Interviewer: The target is a dinitrogenase iron-molybdenum cofactor biosynthesis domain-containing protein from Paenibacillus: MAYKLAVGSSDGEVVDQHFGRSERFYIYEVEDTGTWSLLEVRDNVTNREEGEHHGGELARTIDLLQDCSRVLVMQIGQGAQQSLKSLGITVYSSRGTVEDALGKLIAFESKRRNRSFLDRSQAE

The starting design is an 87-residue minibinder: SSEREELVIDYAMLMLMAARRHADSREAAEEYAEMMKKELTVKEMEIVLEILRRAVETEGDPELRRKIRIAYEVLKKAIEEKKREEQ

Backbone model:
């Protein structure tokens, strides 16, 4: 089945955002076939310079991405990574172009899916 | 609002989000409770617990209410454990 993947990127071309400071996420739909397409761009309201002094900034960022099952960013702190993992959201860290990072991620997930199936068959 | 209050609100919201996403919310609640034991004081954890208590009281969907109650009980136990560790 298709899934949604959020990419932390300033321009949609390079994976260049730290999760905790990401102001923008590019949301992709990834098909079982490994094809992918951009669905939308979500802006994160992170105005730390002014009235953004109420709590929930991490939770707000994660809430923005709750329909996604994967997140791809350049860097992520241990606490945020654990928070996403606890919600069942898989985190990938990569540098480079969005296209290259997505290709690698999808290839990696395809191999994991096949290995997991074989493991369950042999565990009978 | 202080950065401590923001952290407290973050954890409360994350525990509630976990209850919504998981069919069985216990494991996620335990993971967040362990994170809170490391990062929050007992008093701050008690604030999160109160937020969860009120969420249980106001949630109309019985299944979600049950999952939030599990999160509440997990956190309450973690608070008791932290109190004993600090004795």
């Amino acid at each position: 089945m298709a899934y949604k993947l959020a990419v932390g990127s300033s321009d949609g071309e390079v994976v260049d955002q730290h999760f905790g400071r990401s102001e923008r996420f590019y949301i992709y739909e990834v098909e079982d076939t490994g094809t992918w397409s951009l669905l939308e761009v979500r802006d994160n309201v992170t105005n730390r310079e002014e009235g953004e002094h109420h709590g929930g900034e991490l939770a707000r960022t994660i809430d923005l991405l709750q329909d996604c099952s994967r997140v791809l960013v350049m860097q992520i702190g241990q606490g945020a990574q654990q928070s996403l993992k606890s919600l069942g959201i898989t985190v990938y860290s990569s540098r480079g172009t969005v296209e290259d990072a997505l290709g690698k991620l999808i290839a990696f997930e395809s191999k994991r899916r096949n290995r997991s199936f074989l493991d369950r068959s042999q565990a009978e | 609002s202080s950065e401590r209050e923001e952290l407290v609100i973050d954890y409360a919201m994350l525990m509630l989000m976990a209850a919504r996403r998981h069919a069985d919310s216990r494991e996620a609640a335990e993971e967040y409770a362990e994170m809170m034991k490391k990062e929050l004081t007992v008093k701050e954890m008690e604030i999160v617990l109160e937020i969860l208590r009120r969420a249980v009281e106001t949630e109309g969907d019985p299944e979600l209410r049950r999952k939030i109650r599990i999160a509440y009980e997990v956190l309450k136990k973690a608070i008791e454990e932290k109190k004993r560790e600090e004795q």

How does it sit?

Designer: Its first helix runs from the target's Gly55–Gly56 loop past Ala59 toward Leu87. Its second helix meets the target's Gln82, Ser83 and Ser86. All structures and binding changes here are computed, not measured.

Interviewer: The first trial puts proline in place of the binder's Ser1 and lysine in place of Arg21. What do those residues do?

Designer: Ser1 has no lasting contact. Arg21 hydrogen-bonds to the backbone of the target's Gln66 and Leu87 and rests against Leu87 and Ile89. The variant ranks lower, with no reliable pose, and either substitution could be responsible.

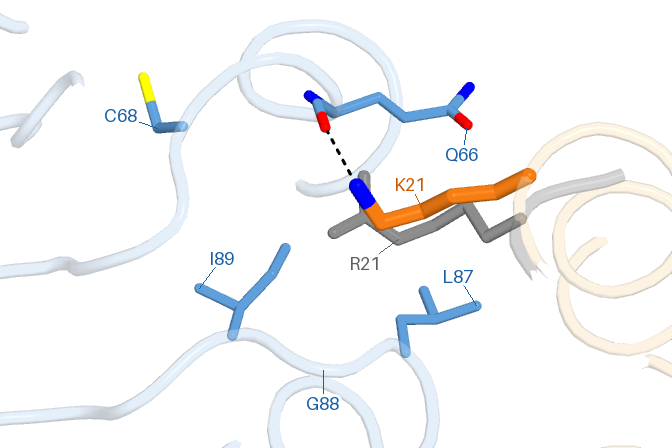
Lysine in place of Arg21 near Gln66 and Leu87, with the old side chain gray, the new orange and target residues blue. The close-ups each come from a single predicted structure, whose polar contacts are dashed; the description keeps to bonds found in a majority of the models.

Interviewer: What about leucine in place of Glu5, phenylalanine in place of Arg21 and glycine in place of His22?

Designer: Glu5 lacks steady contact, while His22, like Arg21, touches the target's Leu87, and also bonds to Ser86's backbone. This scores below the start, its placement uncertain. Losing both hydrogen-bonding side chains may matter.

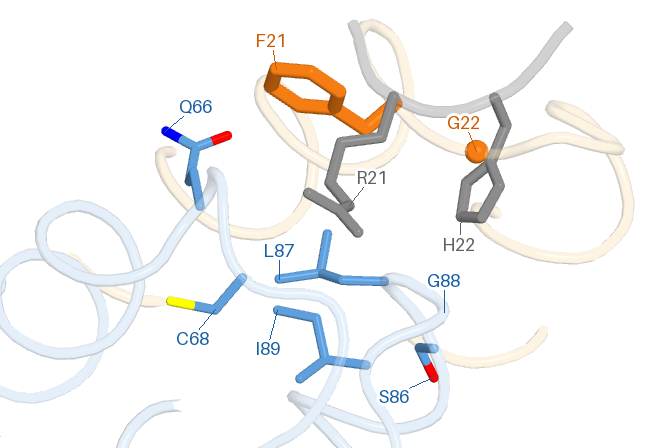
Phenylalanine in place of Arg21 and glycine in place of His22, overlaid on the earlier pose near Ser86 and Leu87.

Interviewer: And aspartate in place of Met13, with glutamine in place of Tyr32?

Designer: Met13 covers the target's Ala59. Tyr32 lies against Ser83 and Ser86, bonding to Ser83's backbone. Predicted affinity is lower, and no clear pose emerges. Smaller polar groups probably cover these surfaces poorly.

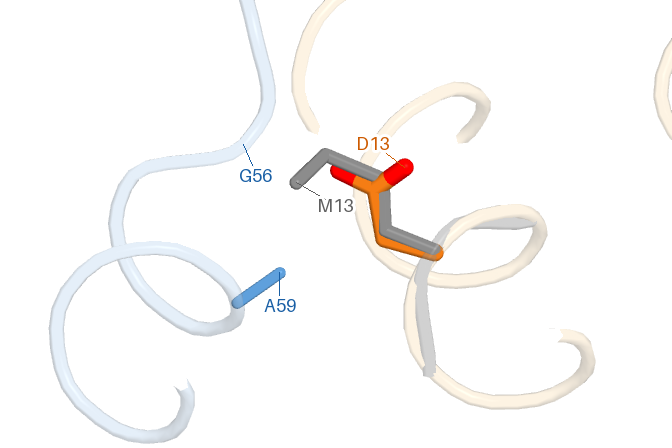
Aspartate in place of Met13, overlaid on the earlier pose near Gly56 and Ala59.

Interviewer: Suppose we put phenylalanine in place of Tyr32, alone.

Designer: That removes the hydroxyl bonded to the target's Ser83. It ranks far higher and becomes the working design. The ring keeps Ser83 and Ser86 and now reaches Leu87, suggesting that nonpolar packing outweighs the hydrogen bond here.

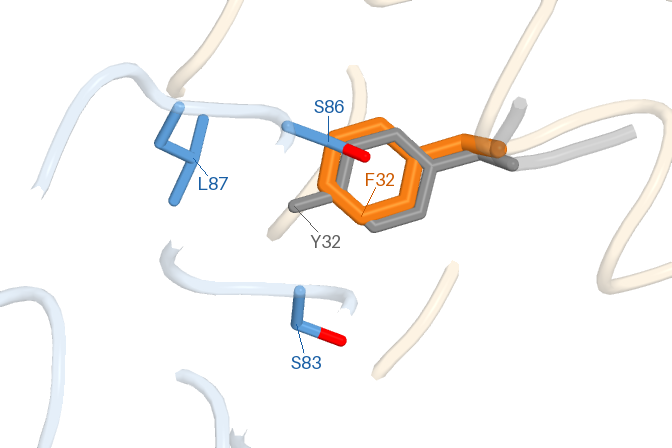
Phenylalanine in place of Tyr32 beside Ser83, Ser86 and Leu87.

Interviewer: Next, leucine in place of Ala18 and methionine in place of Arg21?

Designer: Ala18 just grazes the target's Leu87, where Arg21 bonds. The result is a much poorer predicted binder with no dependable pose. Leucine may crowd the interface, and methionine cannot replace arginine's hydrogen bonds.

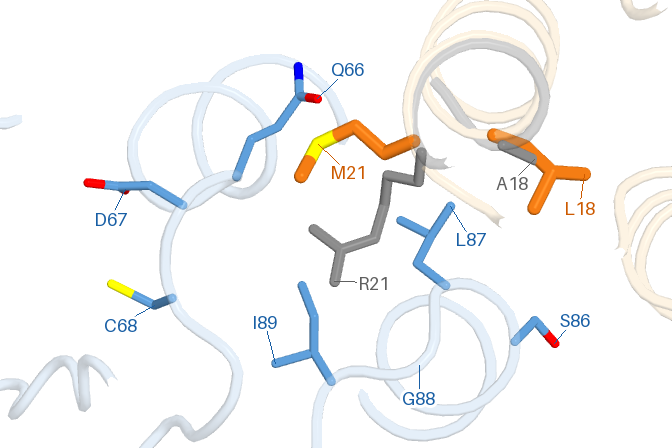
Leucine in place of Ala18 and methionine in place of Arg21, overlaid on the earlier pose near Gln66 and Leu87.

Interviewer: How about serine in place of Asp10, phenylalanine in place of Leu14 and glutamine in place of Arg21?

Designer: Asp10 bonds to the target backbone from Gly56 to Ala59, Leu14 contacts Ala59 and Ser83, and Arg21 holds Gln66 and Leu87. This scores far below the working design. With the pose unresolved, I cannot separate the effects.

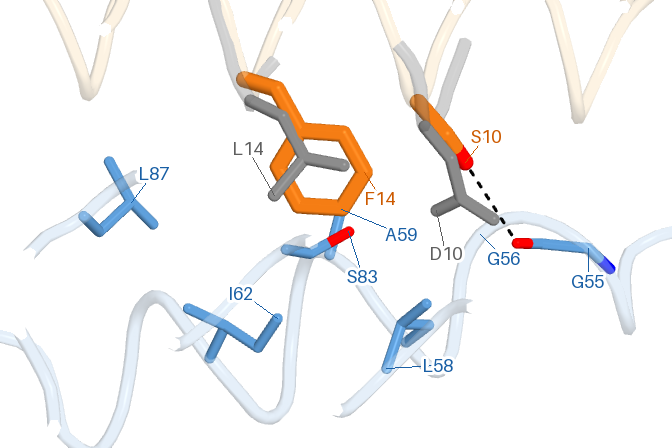
Serine in place of Asp10 and phenylalanine in place of Leu14 near Gly56, Ala59 and Ser83.

Interviewer: Tyrosine in place of Phe32, and tyrosine in place of Met35?

Designer: Phe32 sits against the target's Ser83, Ser86 and Leu87, and Met35 against Gln82. It ranks much lower, without a convincing pose. The restored hydroxyl probably costs something, and the ring at 35 may too.

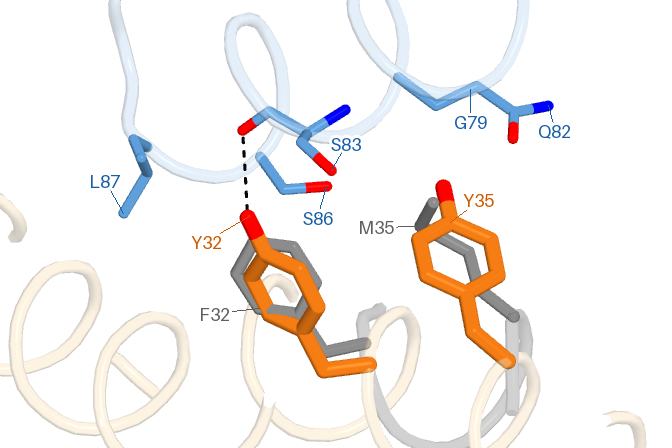
Tyrosine in place of both Phe32 and Met35 near Gln82, Ser83 and Leu87.

Interviewer: What of lysine in place of Asp10, leucine in place of Ala28 and leucine in place of Phe32?

Designer: Ala28 only brushes the target's Ser86, while Asp10 and Phe32 hold the two target helices. Predicted affinity is far lower, and the placement is unclear. Lysine cannot accept backbone hydrogen bonds as aspartate does, which may contribute.

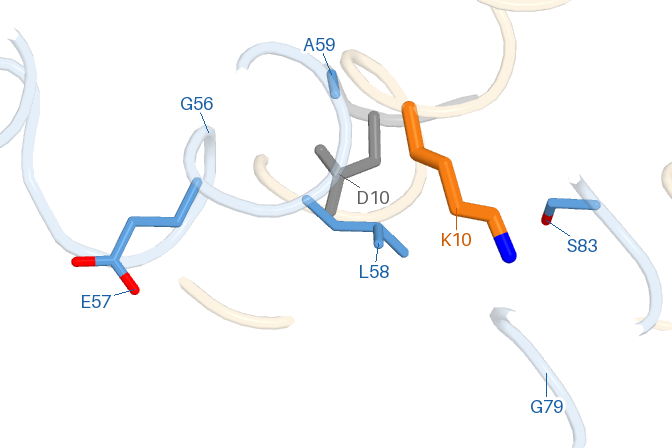
Lysine in place of Asp10 near Gly56, Leu58 and Ala59.

Interviewer: And asparagine in place of Asp10, with lysine in place of Arg21?

Designer: Those residues grip the target backbone at opposite ends of the site. The pair scores above the working design and replaces it. Asn10 keeps the bonds to Leu58 and Ala59, Lys21 keeps the one to Leu87, and the binder's Glu6 gains bonds to the backbone of Gly56 and Glu57. A neutral amide may be easier to bury there, but neither substitution is tested alone.

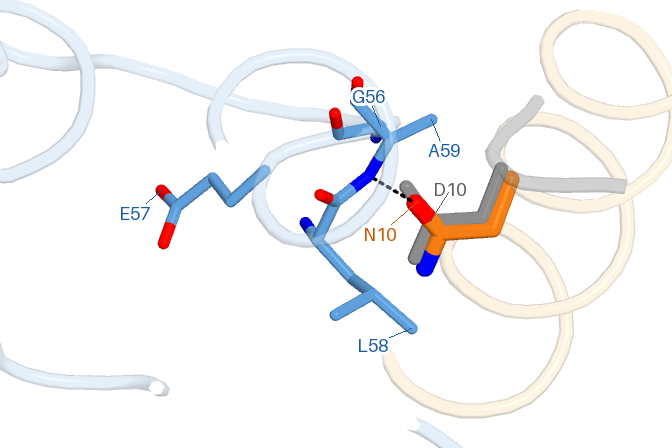
Asparagine in place of Asp10 beside Gly56, Glu57, Leu58 and Ala59.

Interviewer: Now glycine in place of Met13, isoleucine in place of Met17 and proline in place of Ala23?

Designer: Met13 covers the target's Gly56, Ala59 and Arg60. Met17 spans Ala59, Ile62, Asp63, Gln66 and Leu87, and Ala23 has no stable contact. This is a poorer predicted binder. Gly13 scarcely reaches Ala59, Ile17 misses Gln66, and Glu6 and Lys21 lose their backbone bonds. Reduced coverage is a likely cause.

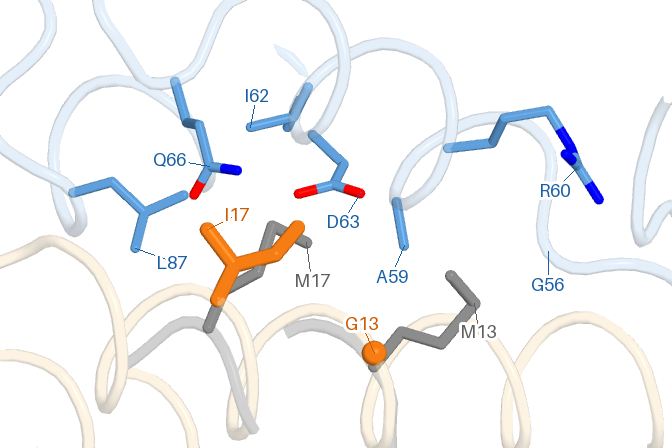
Glycine in place of Met13 and isoleucine in place of Met17 near Ala59, Ile62 and Gln66.

Interviewer: Arginine in place of Asn10, leucine in place of Lys21 and leucine in place of Ala28?

Designer: Asn10 and Lys21 bond to the target backbone, and Ala28 skims Ser86. The variant ranks far lower and finds no trustworthy pose. Arginine may be too bulky at 10, and leucine at 21 offers no side-chain hydrogen bond.

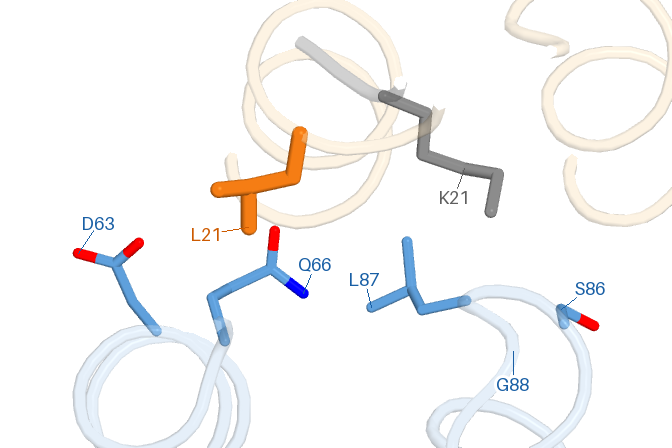
Leucine in place of Lys21, overlaid on the earlier pose near Gln66 and Leu87.

Interviewer: What does leucine in place of Ile9 do?

Designer: Ile9 lies on the target's Gly55 and Gly56. Predicted affinity is about unchanged, so isoleucine stays. Leucine covers the same glycines, which apparently accept either shape.

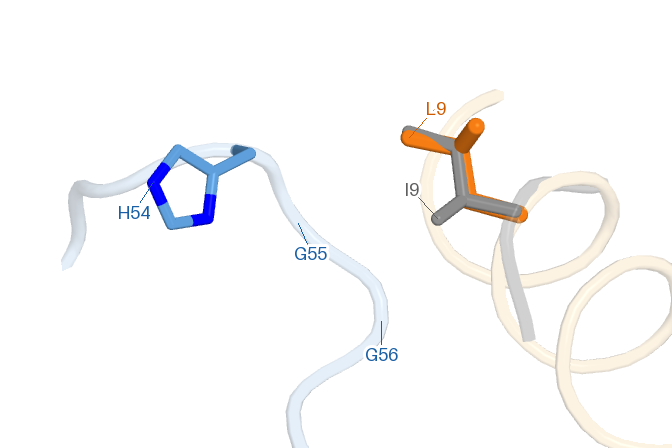
Leucine in place of Ile9 beside Gly55 and Gly56.

Interviewer: And isoleucine in place of Val74?

Designer: Val74, in the binder's fourth helix, makes no steady target contact. The variant ranks about level and is not kept. Isoleucine makes none either.

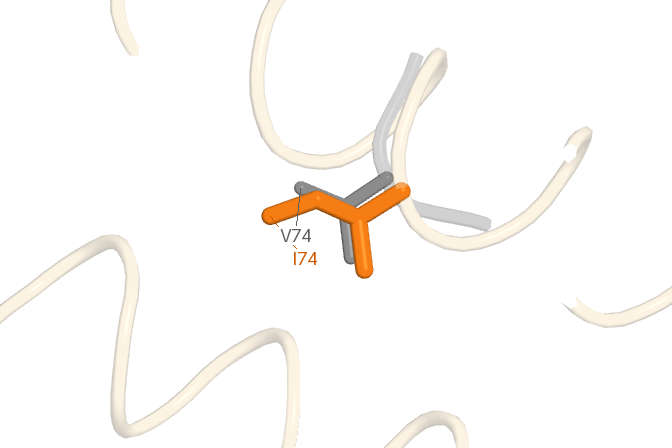
Isoleucine in place of Val74, with no target residue close enough to draw.

Interviewer: Take phenylalanine in place of His22, lysine in place of Glu27 and alanine in place of Lys76.

Designer: None of those touches the target consistently in the working design. This is a better predicted binder, and all three carry forward. Phe22 settles on the target's Leu87, while Lys21 loses its packing there but keeps its bond. The added nonpolar contact plausibly helps, though Lys27 and Ala76 could contribute without touching the target.

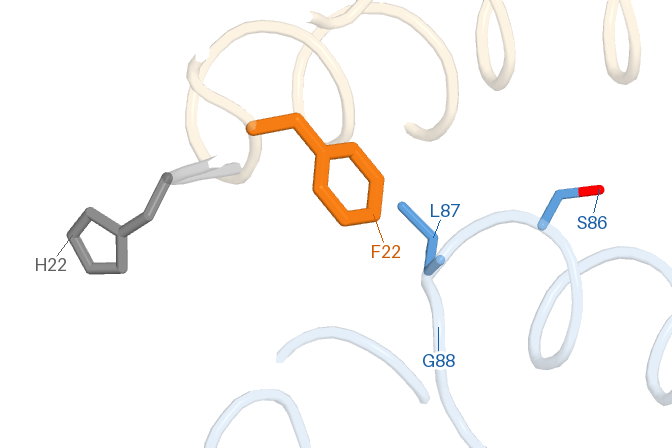
Phenylalanine in place of His22 near Ser86, Leu87 and Gly88.

Interviewer: Histidine in place of Glu31, with tyrosine in place of Phe32?

Designer: Glu31 hydrogen-bonds to the target's Ser86, and Phe32 packs alongside. It scores well below the working design, with no settled pose. That fits the earlier preference for phenylalanine, though histidine may share the cost.

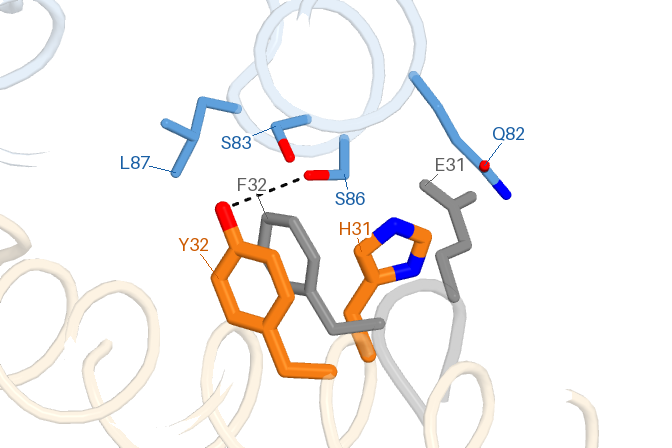
Histidine in place of Glu31 and tyrosine in place of Phe32 near Ser83, Ser86 and Leu87.

Interviewer: What about aspartate in place of Asn10, leucine in place of Phe22 and glutamate in place of Lys27?

Designer: Asn10 bonds to the target's Leu58 and Ala59, Phe22 covers Leu87, and Lys27 has no regular partner. Predicted affinity is much lower. The binder shifts: Leu22 still meets Leu87, but Asp10 bonds to Gly77's backbone and Glu6 loses its loop bonds. The added negative charge may be unwelcome, although aspartate held the original site earlier.

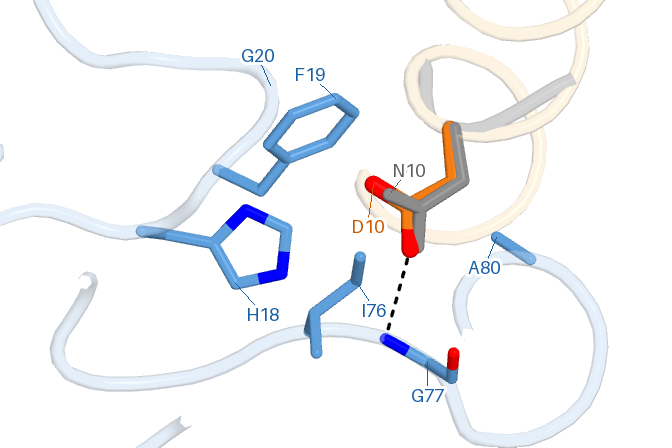
Aspartate in place of Asn10 near Ile76, Gly77 and Ala80, with the old binder overlaid on the new pose.

Interviewer: Proline in place of Glu6, and glutamine in place of Glu31?

Designer: Glu6 bonds to the backbone of the target's Gly56 and Glu57, despite Glu57's like charge, and Glu31 bonds to Ser86. This ranks far lower. Gln31 preserves its bond, but Pro6 hardly meets the loop, Ile9 loses Gly56 and Met17 loses Leu87. Proline, which also strains helices, is the likelier cause.

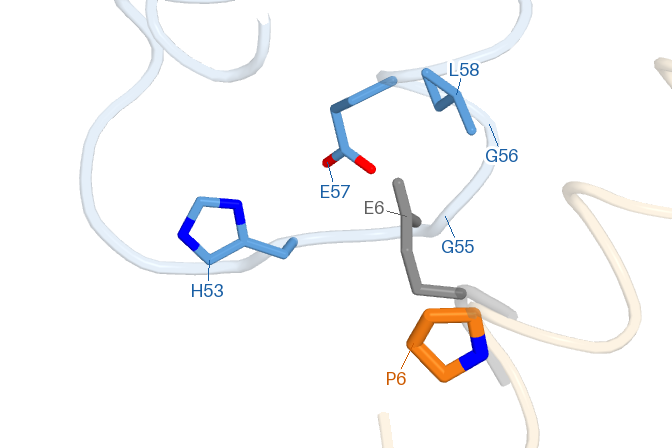
Proline in place of Glu6 near Gly55, Gly56 and Glu57.

Interviewer: Methionine in place of Leu14, glutamate in place of Lys21 and tyrosine in place of Glu31?

Designer: Leu14 touches the target's Ala59 and Ser83, Lys21 bonds to Leu87's backbone, and Glu31 to Ser86. It is a far poorer predicted binder, with no credible pose. One possible reason is that glutamate cannot donate lysine's hydrogen bond.

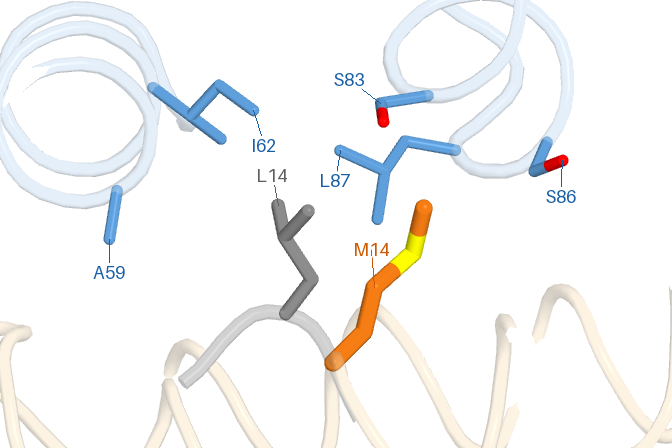
Methionine in place of Leu14 near Ala59, Ile62 and Ser83.

Interviewer: Which design is best overall?

Designer: The one carrying Asn10, Lys21, Phe22, Lys27, Phe32 and Ala76. It ranks far higher than the start, with a confidently predicted interface: SSEREELVINYAMLMLMAARKFADSRKAAEEFAEMMKKELTVKEMEIVLEILRRAVETEGDPELRRKIRIAYEVLAKAIEEKKREEQ

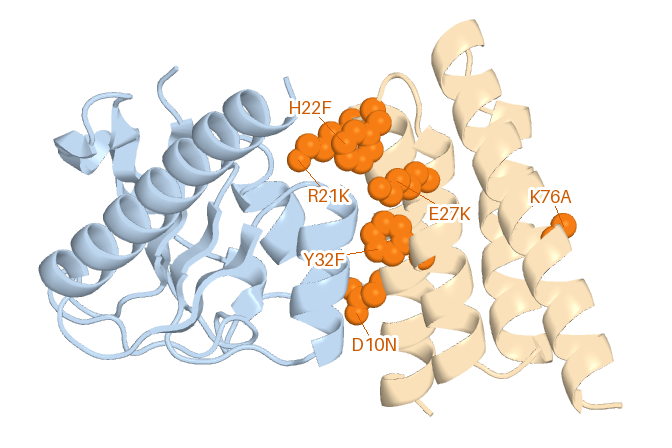
The final complex, target pale blue and binder pale orange, with side chains that differ from the start as orange spheres.

Interviewer: What does this target want from a binder?

Designer: The predictions favor a nonpolar middle with backbone hydrogen bonds at each end. Phenylalanine at binder position 32, against the target's Ser83, Ser86 and Leu87, has the clearest support. Phe22 also covers Leu87, Met13, Leu14 and Met17 surround Ala59, and Met35 meets Gln82. Isoleucine or leucine suits position 9.

At one end, Glu6 and Asn10 hold the target backbone from Gly56 to Ala59. At the other, Lys21 bonds to Leu87's backbone and Glu31 to Ser86.

Avoid tyrosine at 32. More tentatively, since these come only in combinations, avoid proline at 6, long positive side chains at 10, small ones at 13, and nonpolar or acidic ones at 21.